User: How does a small helical protein grip a site where water-loving amides sit among nonpolar side chains on a sheet, bordered by lysine-rich loops? The target is bacterial large ribosomal subunit protein uL5.

Target sequence: MTKLIDLKTRFYTEIAPKLKETLGLKNTMANPKVLKIVVNSGIGTYIKTHNKDYSNVVENITKITGQRPIVTKAKKAISNFKVRENEPAGVMVTLRGKRMYDFLNKLVNIVFPRVRDFRGLSDKAFDGHGNYAIGFKEHTVFPEISPDDVIKLHGLQINIITNAKTDKKGLELFKALGFPFKKPDKKNN

Starting minibinder, with three helices: DDEEVPEYMEEILSFMEGVVGDDASPKRLARLARAIRENFRSQGMLDEEMERAFKMLIEALEQ

Here is the predicted structure of the unmutated complex.
């Protein structure tokens, strides 16, 4: 059983059969799956306190994901919101394939257990189509970040895109992947 | 008439645009904003100002 570390392989050999039964599916090809992960850190606030130098955030995201991110800027006005065009707003990378599965495995087996005061994920942080949103206050929950190298704590946001199409199927997919959702309260008001 | 957007909301807007792409409808952006807000709220990451800012953003997107 030494080859159960690779989440991609484990998904197709162990997880998918269970998910098929849970969802009442007749074909394993009908199972929902993760398509991509968008990883982001906002830098608008960060650069105000660091003399417009966000290179550390780029380095941190590169270490965390294994991919060099791009710098993003807010470009659209939304109704009465005025945004400052051409000012850096975030550092973003999209993960697919094997790197995506490795990142999912790291979240479940390393990152979530390291979050202090973690009360479980909300089962309502879905977007209506089975995609899931997760935020972290501090990037240091990731093992790639050495405490000795921390210059300034910054947040990190993740959106996990799936082909689940419904939040119910998405929730079952993430449970099957081992995501630690908050259990329903027993009305202990 | 609206003067300024808090820096954290500009960051969230940039994130959302990157997630959904150039073809994003306001309705799709609103659903994503609600998902982000719910996660932040459930982890104790929202203060009163952030709650108000999310409310304003979502209302604007849903009009």
């Amino acid at each position: 059983m030494t080859k159960l570390i690779d989440l991609k392989t484990r998904f197709y050999t162990e997880i998918a059969p269970k998910l098929k039964e849970t969802l009442g599916l007749k074909n394993t090809m009908a199972n929902p799956k993760v398509l991509k992960i968008v990883v982001n850190s906002g830098i608008g606030t960060y650069i105000k306190t660091h003399n417009k130098d966000y290179s550390n955030v780029v380095e941190n995201i590169t270490k965390i994901t294994g991919q060099r991110p791009i710098v993003t800027k807010a470009k659209k006005a939304i109704s009465n919101f005025k945004v400052r065009e051409n000012e850096p707003a975030g550092v973003m990378v999209t993960l697919r394939g094997k790197r995506m599965y490795d990142f999912l495995n790291k979240l479940v087996n390393i990152v979530f257990p390291r979050v202090r005061d973690f009360r479980g994920l909300s089962d309502k942080a879905f977007d209506g189509h089975g995609n899931y949103a997760i935020g972290f206050k501090e990037h240091t929950v990731f093992p790639e970040i050495s405490p000795d190298d921390v210059i300034k704590l910054h947040g990190l946001q993740i959106n996990i895109i799936t082909n689940a199409k419904t939040d119910k199927k998405g929730l079952e997919l993430f449970k099957a992947l081992g995501f630690p959702f908050k259990k329903p309260d027993k009305k202990n008001n | 008439d609206d003067e300024e957007v808090p820096e954290y909301m500009e960051e969230i807007l940039s994130f959302m645009e990157g997630v959904v792409g150039d073809d994003a409808s306001p309705k799709r952006l609103a659903r994503l904003a609600r998902a982000i807000r719910e996660n932040f709220r459930s982890q104790g990451m929202l203060d009163e100002e952030m709650e108000r800012a999310f409310k304003m953003l979502i209302e604007a997107l849903e009009q």

Model: It has to cover nonpolar surface while finding partners for the polar groups it buries. All structures and binding effects here are computed, not measured. Each variant is compared with the template, meaning the best design so far, and every substitution is in the binder.

User: F15, in helix 1, lies against target N40, Q157, I158 and N159. Does F15L gain or lose predicted affinity?

Model: It loses a great deal. Leucine still reaches target N40 and Q157, but not I158 or N159. The broad aromatic ring probably covers this stretch of sheet in a way the smaller side chain cannot.

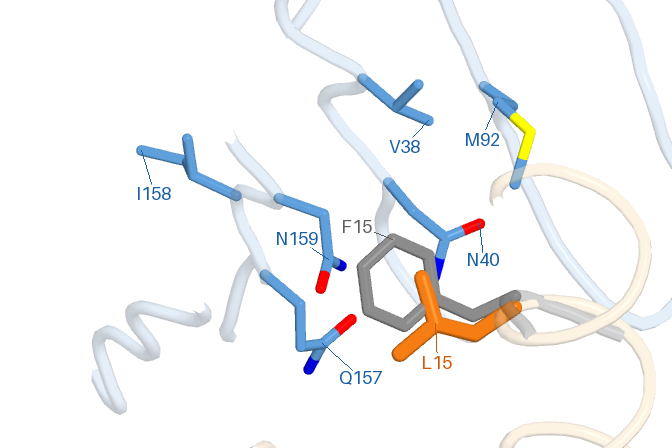
F15L beside target N40, Q157, I158 and N159, with the old side chain gray, the new one orange and target residues blue. These views use one predicted model apiece and draw its polar contacts as dashes; the description keeps to bonds found in a majority of the models.

User: L57, in helix 3, rests on target F81. Should L57M go into affinity maturation?

Model: It is optional, as predicted binding seems unaffected. Methionine also meets F81, so either nonpolar chain apparently serves. The template keeps leucine.

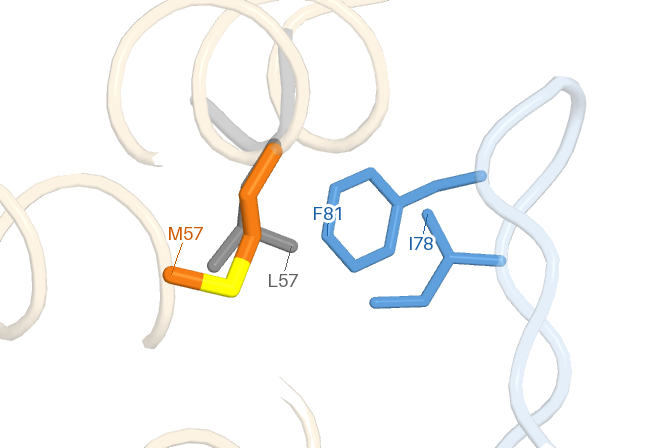
L57M with target I78 and F81.

User: L32, in helix 2, only grazes target D127 and N159. Does L32Q leave binding better or worse?

Model: Far worse, by prediction. Glutamine grazes the same residues, while binder E7 leaves target K48 and binder E10 loses its hydrogen bond to the backbone of target R84. Such distant changes suggest that leucine helps position the helices.

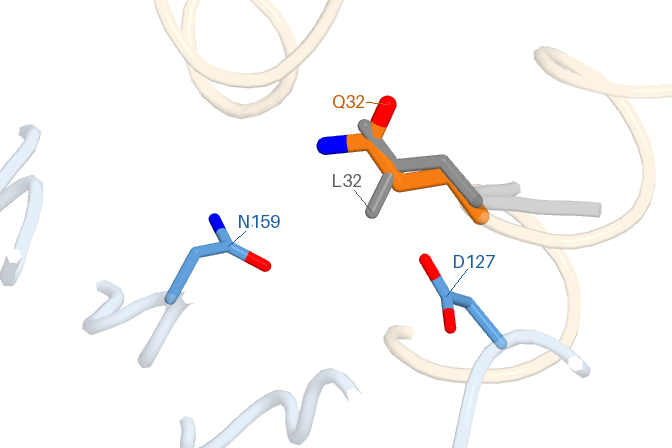
L32Q with target D127 and N159.

User: I36, also in helix 2, makes only glancing contact with target A133. Is I36N enhancing, neutral or detrimental?

Model: Enhancing, in the model. Asparagine settles against A133 and hydrogen-bonds to target N159, while binder V19 gains contacts with target K36 and I161. Pairing amide with amide probably satisfies a polar group that isoleucine cannot. I36N joins the template.

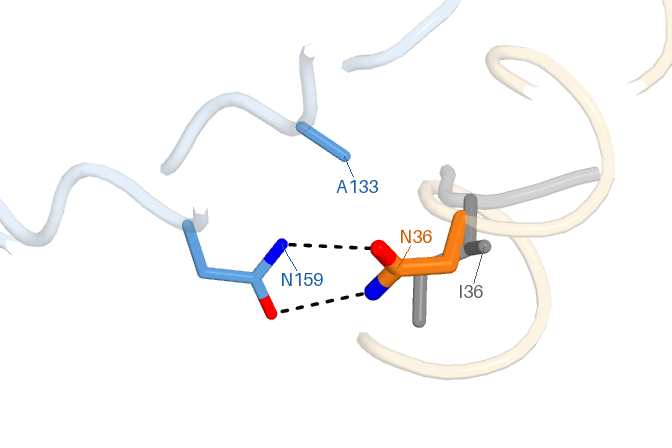
I36N with target A133 and N159.

User: In this template, E17 of helix 1 hydrogen-bonds to the backbone of target K75. Tighter or looser binding after E17N?

Model: Looser is the prediction. Asparagine finds no lasting partner. Glutamate's extra reach and negative charge probably suit this lysine-rich loop, so E17 stays.

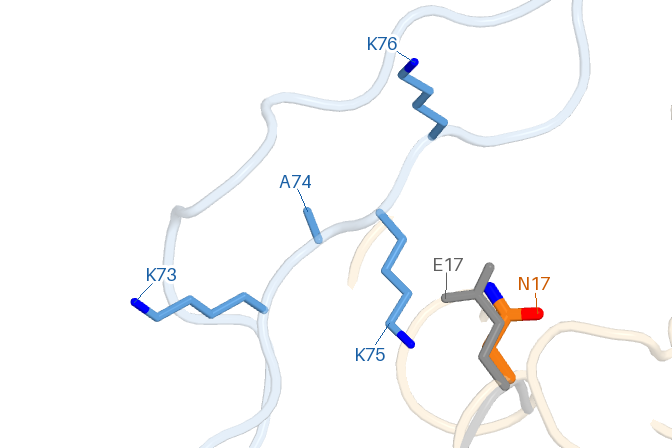
E17N with target K73, A74, K75 and K76.

User: A24 sits in the loop after helix 1, without stable target contact. What is A24I likely to do to binding?

Model: Likely diminish it. Isoleucine makes no stable contact either, and binder D22 loses its salt bridge to target K75. A branched side chain may reshape the loop, though the contacts leave the cause unclear.

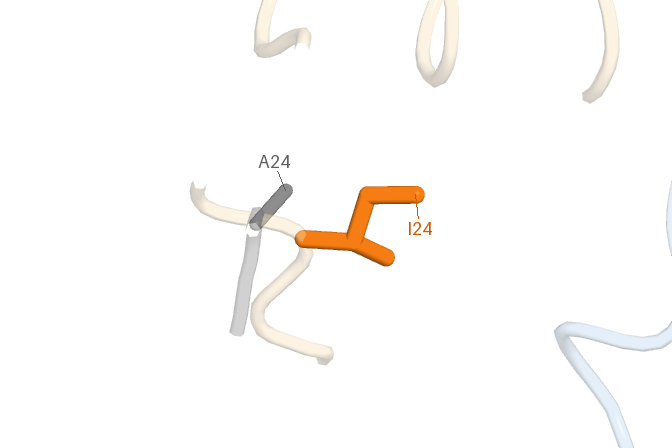
A24I, with no target residue close enough to be drawn.

User: Take that loop residue, D22, paired with target K75. Does D22N gain or lose affinity?

Model: Neither, according to the prediction. Asparagine gives up the salt bridge and forms nothing lasting in its place. The ion pair seems to be worth little, perhaps because water competes for it. The template is unchanged.

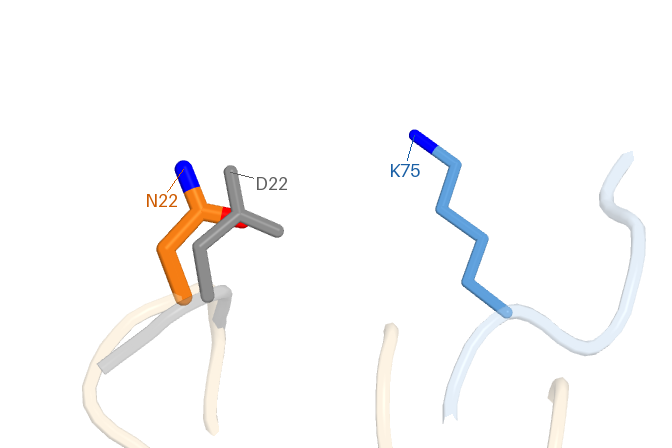
D22N with target K75.

User: L32 now rests against target D127. Should L32N go into the maturation round?

Model: No, it is predicted to undermine binding severely, and no reliable bound arrangement emerges. Both amides fare badly here, which suggests that the position needs nonpolar bulk, possibly to support the binder's own fold.

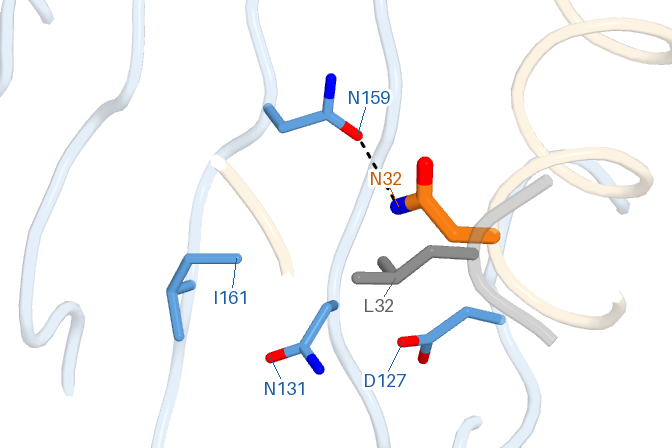
L32N with target D127, N131, N159 and I161.

User: E38, in helix 2, lies along target K124 and A125. Is binding better or worse with E38A?

Model: It looks about equal in the model. Alanine touches the same residues, so the carboxylate seems to add little despite the nearby lysine. The template retains E38.

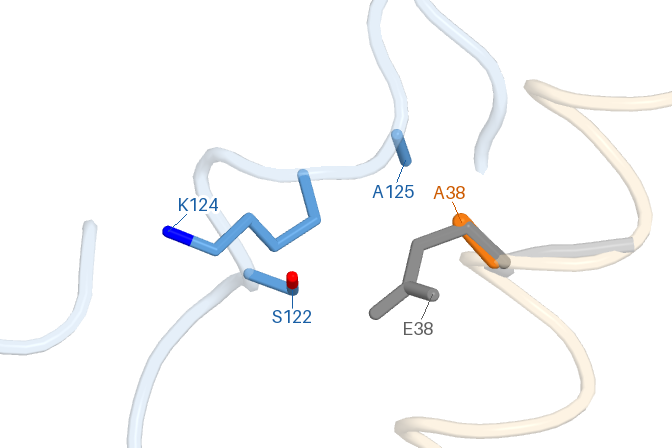
E38A with target S122, K124 and A125.

User: S14, in helix 1, contacts target K73 and A74. How would you classify S14T?

Model: As neutral for predicted affinity. Threonine meets target T72 and A89 instead, and binder E17 loses its bond to the target K75 backbone. The changes may offset each other, and that bond alone is evidently dispensable. Serine stays.

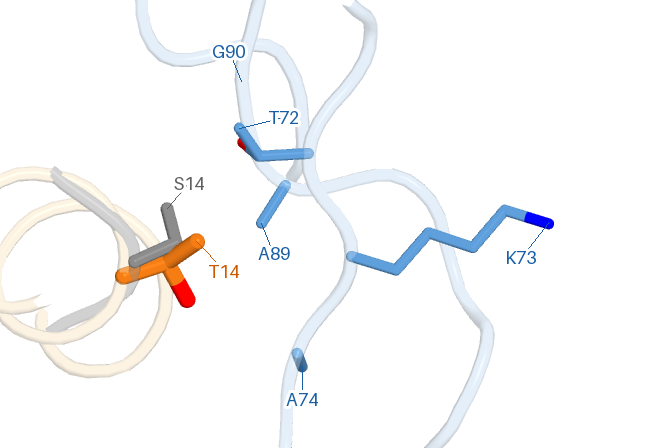
S14T with target T72, K73, A74 and A89.

User: V19, in helix 1, nestles against target V38, N159 and I161, and its backbone hydrogen-bonds to target K36. Tighter or looser after V19L?

Model: Much looser, as computed. The variant cannot be placed on the target with confidence, so its contacts are unknown. Valine probably fits this patch closely, leaving no room for leucine's longer chain.

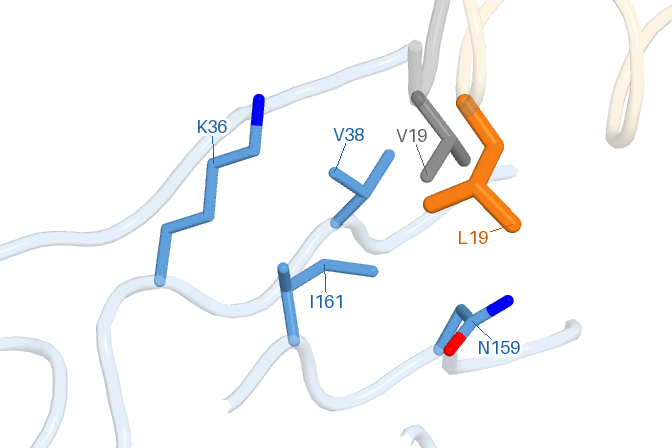
V19L with target K36, V38, N159 and I161.

User: P6, near the start of helix 1, has no persistent target contact. What is P6Q likely to do?

Model: Likely enhance binding. Glutamine hydrogen-bonds to the backbone of target K82 and leans on R84, and binder E3 gains a salt bridge to R84. A long side chain that can donate hydrogen bonds plausibly engages this loop where proline cannot. P6Q is carried into the template.

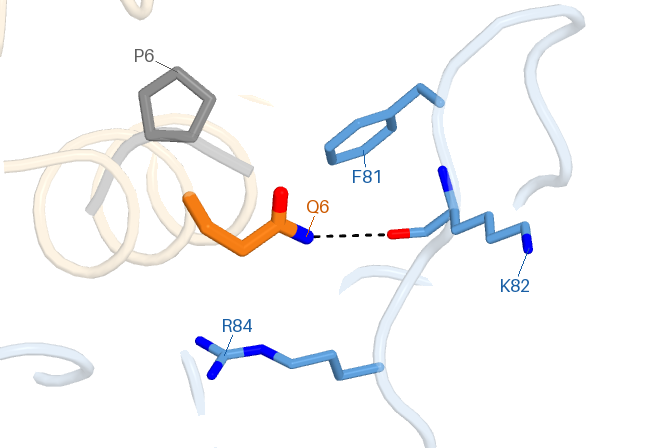
P6Q with target F81, K82 and R84.

User: E10, in helix 1, forms a salt bridge with target R84 and bonds to its backbone, but sits near the like charge of target E87. Gain or loss with E10Q?

Model: Neither is predicted. Glutamine keeps the backbone bond and contacts target A74, V83 and R84. Removing the charge ends both attraction and repulsion, which may roughly cancel. E10 remains.

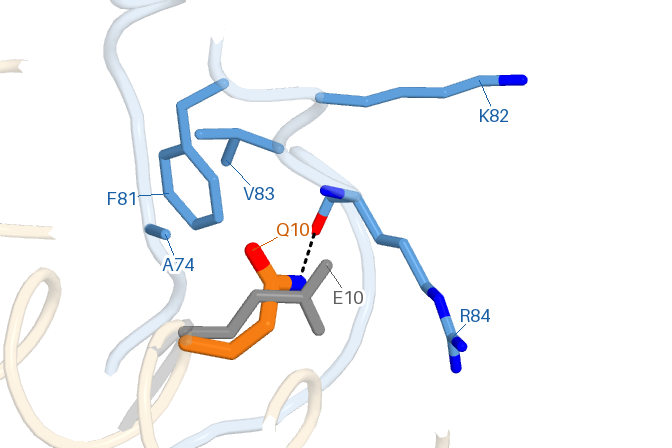
E10Q with target A74, V83 and R84.

User: Its neighbor E11 lies over target G42 and G44 and hydrogen-bonds to the backbone of G44 and T45. Is E11F worth including in maturation?

Model: No, it seems to weaken modelled binding sharply. The ring contacts target N40, S41 and G42 but cannot replace the hydrogen bonds, and binder L13 and S14 slip off target A74. The glycine-rich stretch probably needs an acceptor for its backbone NH groups.

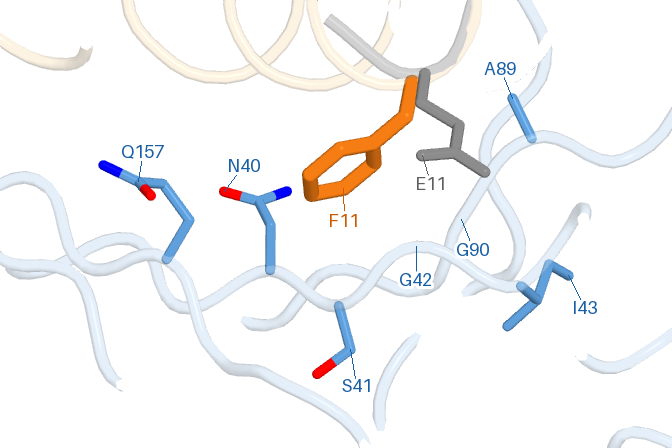
E11F with target N40, S41, G42 and I43.

User: The template's N36 hydrogen-bonds to target N159. Better or worse with N36H?

Model: Worse, the prediction says. Histidine keeps that bond and touches target A133, while binder N39 loses its bond to target Q157. That bond also disappears harmlessly with E10Q, so the contacts do not fully explain the result. The ring may simply fit less well than a compact amide.

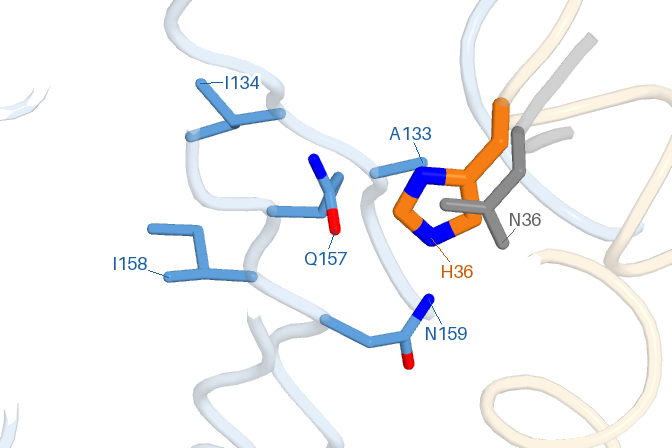
N36H with target A133, Q157 and N159.

User: M16, in helix 1, just brushes target N159. Is M16Q enhancing, neutral or detrimental?

Model: Detrimental to predicted affinity. Glutamine holds no steady contact with the target. So little direct contact is lost that methionine's value may lie in nonpolar packing within the binder. M16 is kept.

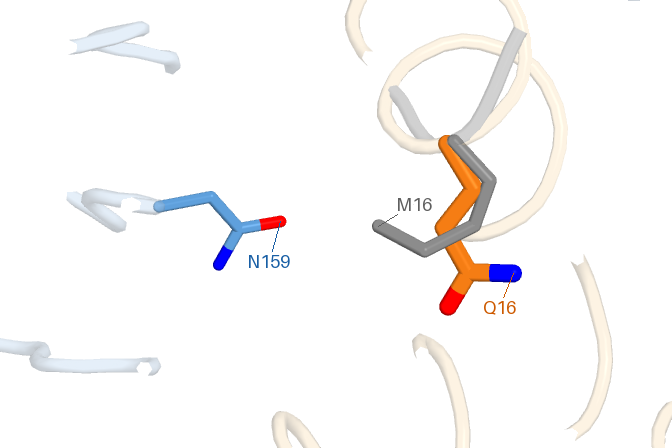
M16Q with target N159.

User: Back at E11, with its bonds to the backbone of target G44 and T45, is binding tighter or looser after E11L?

Model: It is expected to be far looser, and the model finds no dependable docking position. Leucine, like phenylalanine, has no side-chain acceptor, which supports the idea that this spot needs polar chemistry.

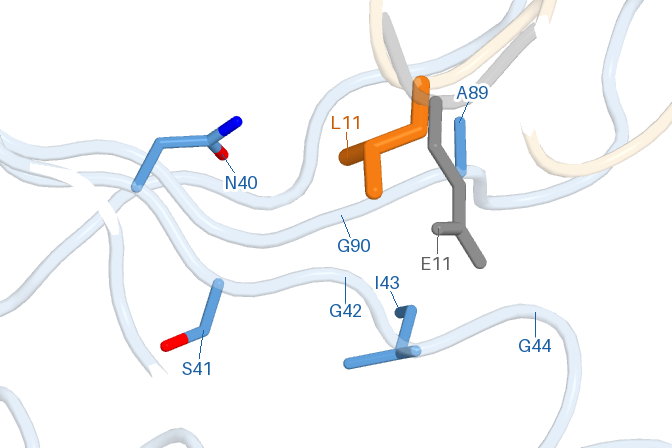
E11L with target N40, G42, I43 and G44.

User: Which design comes out best overall?

Model: The one carrying P6Q+I36N. It is predicted to bind far better than the start, with a confidently modelled interface.

Final sequence: DDEEVQEYMEEILSFMEGVVGDDASPKRLARLARANRENFRSQGMLDEEMERAFKMLIEALEQ

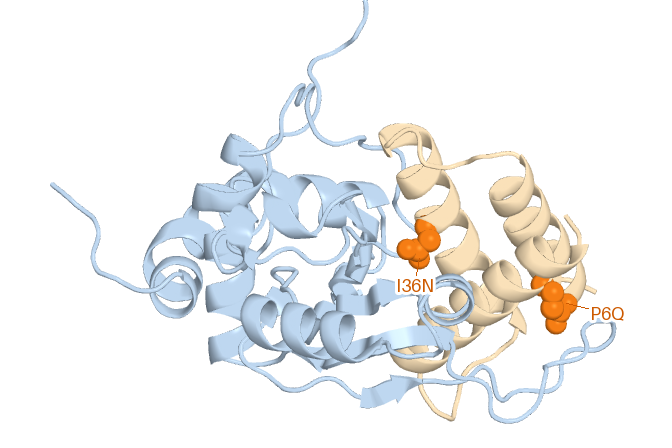
The final complex, with the target pale blue, the binder pale orange and the side chains that differ from the start as orange spheres.

User: What does this target want from a binder?

Model: On the sheet, the predictions favor an aromatic ring at binder position 15, over target N40, Q157 and N159, a compact valine at 19, against target V38 and I161, and asparagine at 36, paired with target N159. Along the loops, they favor glutamate at binder position 11 for the target G44 and T45 backbone, glutamate at 17 near target K75 and K76, and glutamine at 6 for target K82 and R84. Binder L32 and M16 seem best left nonpolar, despite their modest target contact.

Binder positions 10, 14, 22, 38 and 57 tolerate the substitutions tried, so a salt bridge is not automatically valuable. The predictions argue against nonpolar side chains at 11, leucine at 15, amides at 16 or 32, asparagine at 17, and extra bulk at 19, 24 or 36.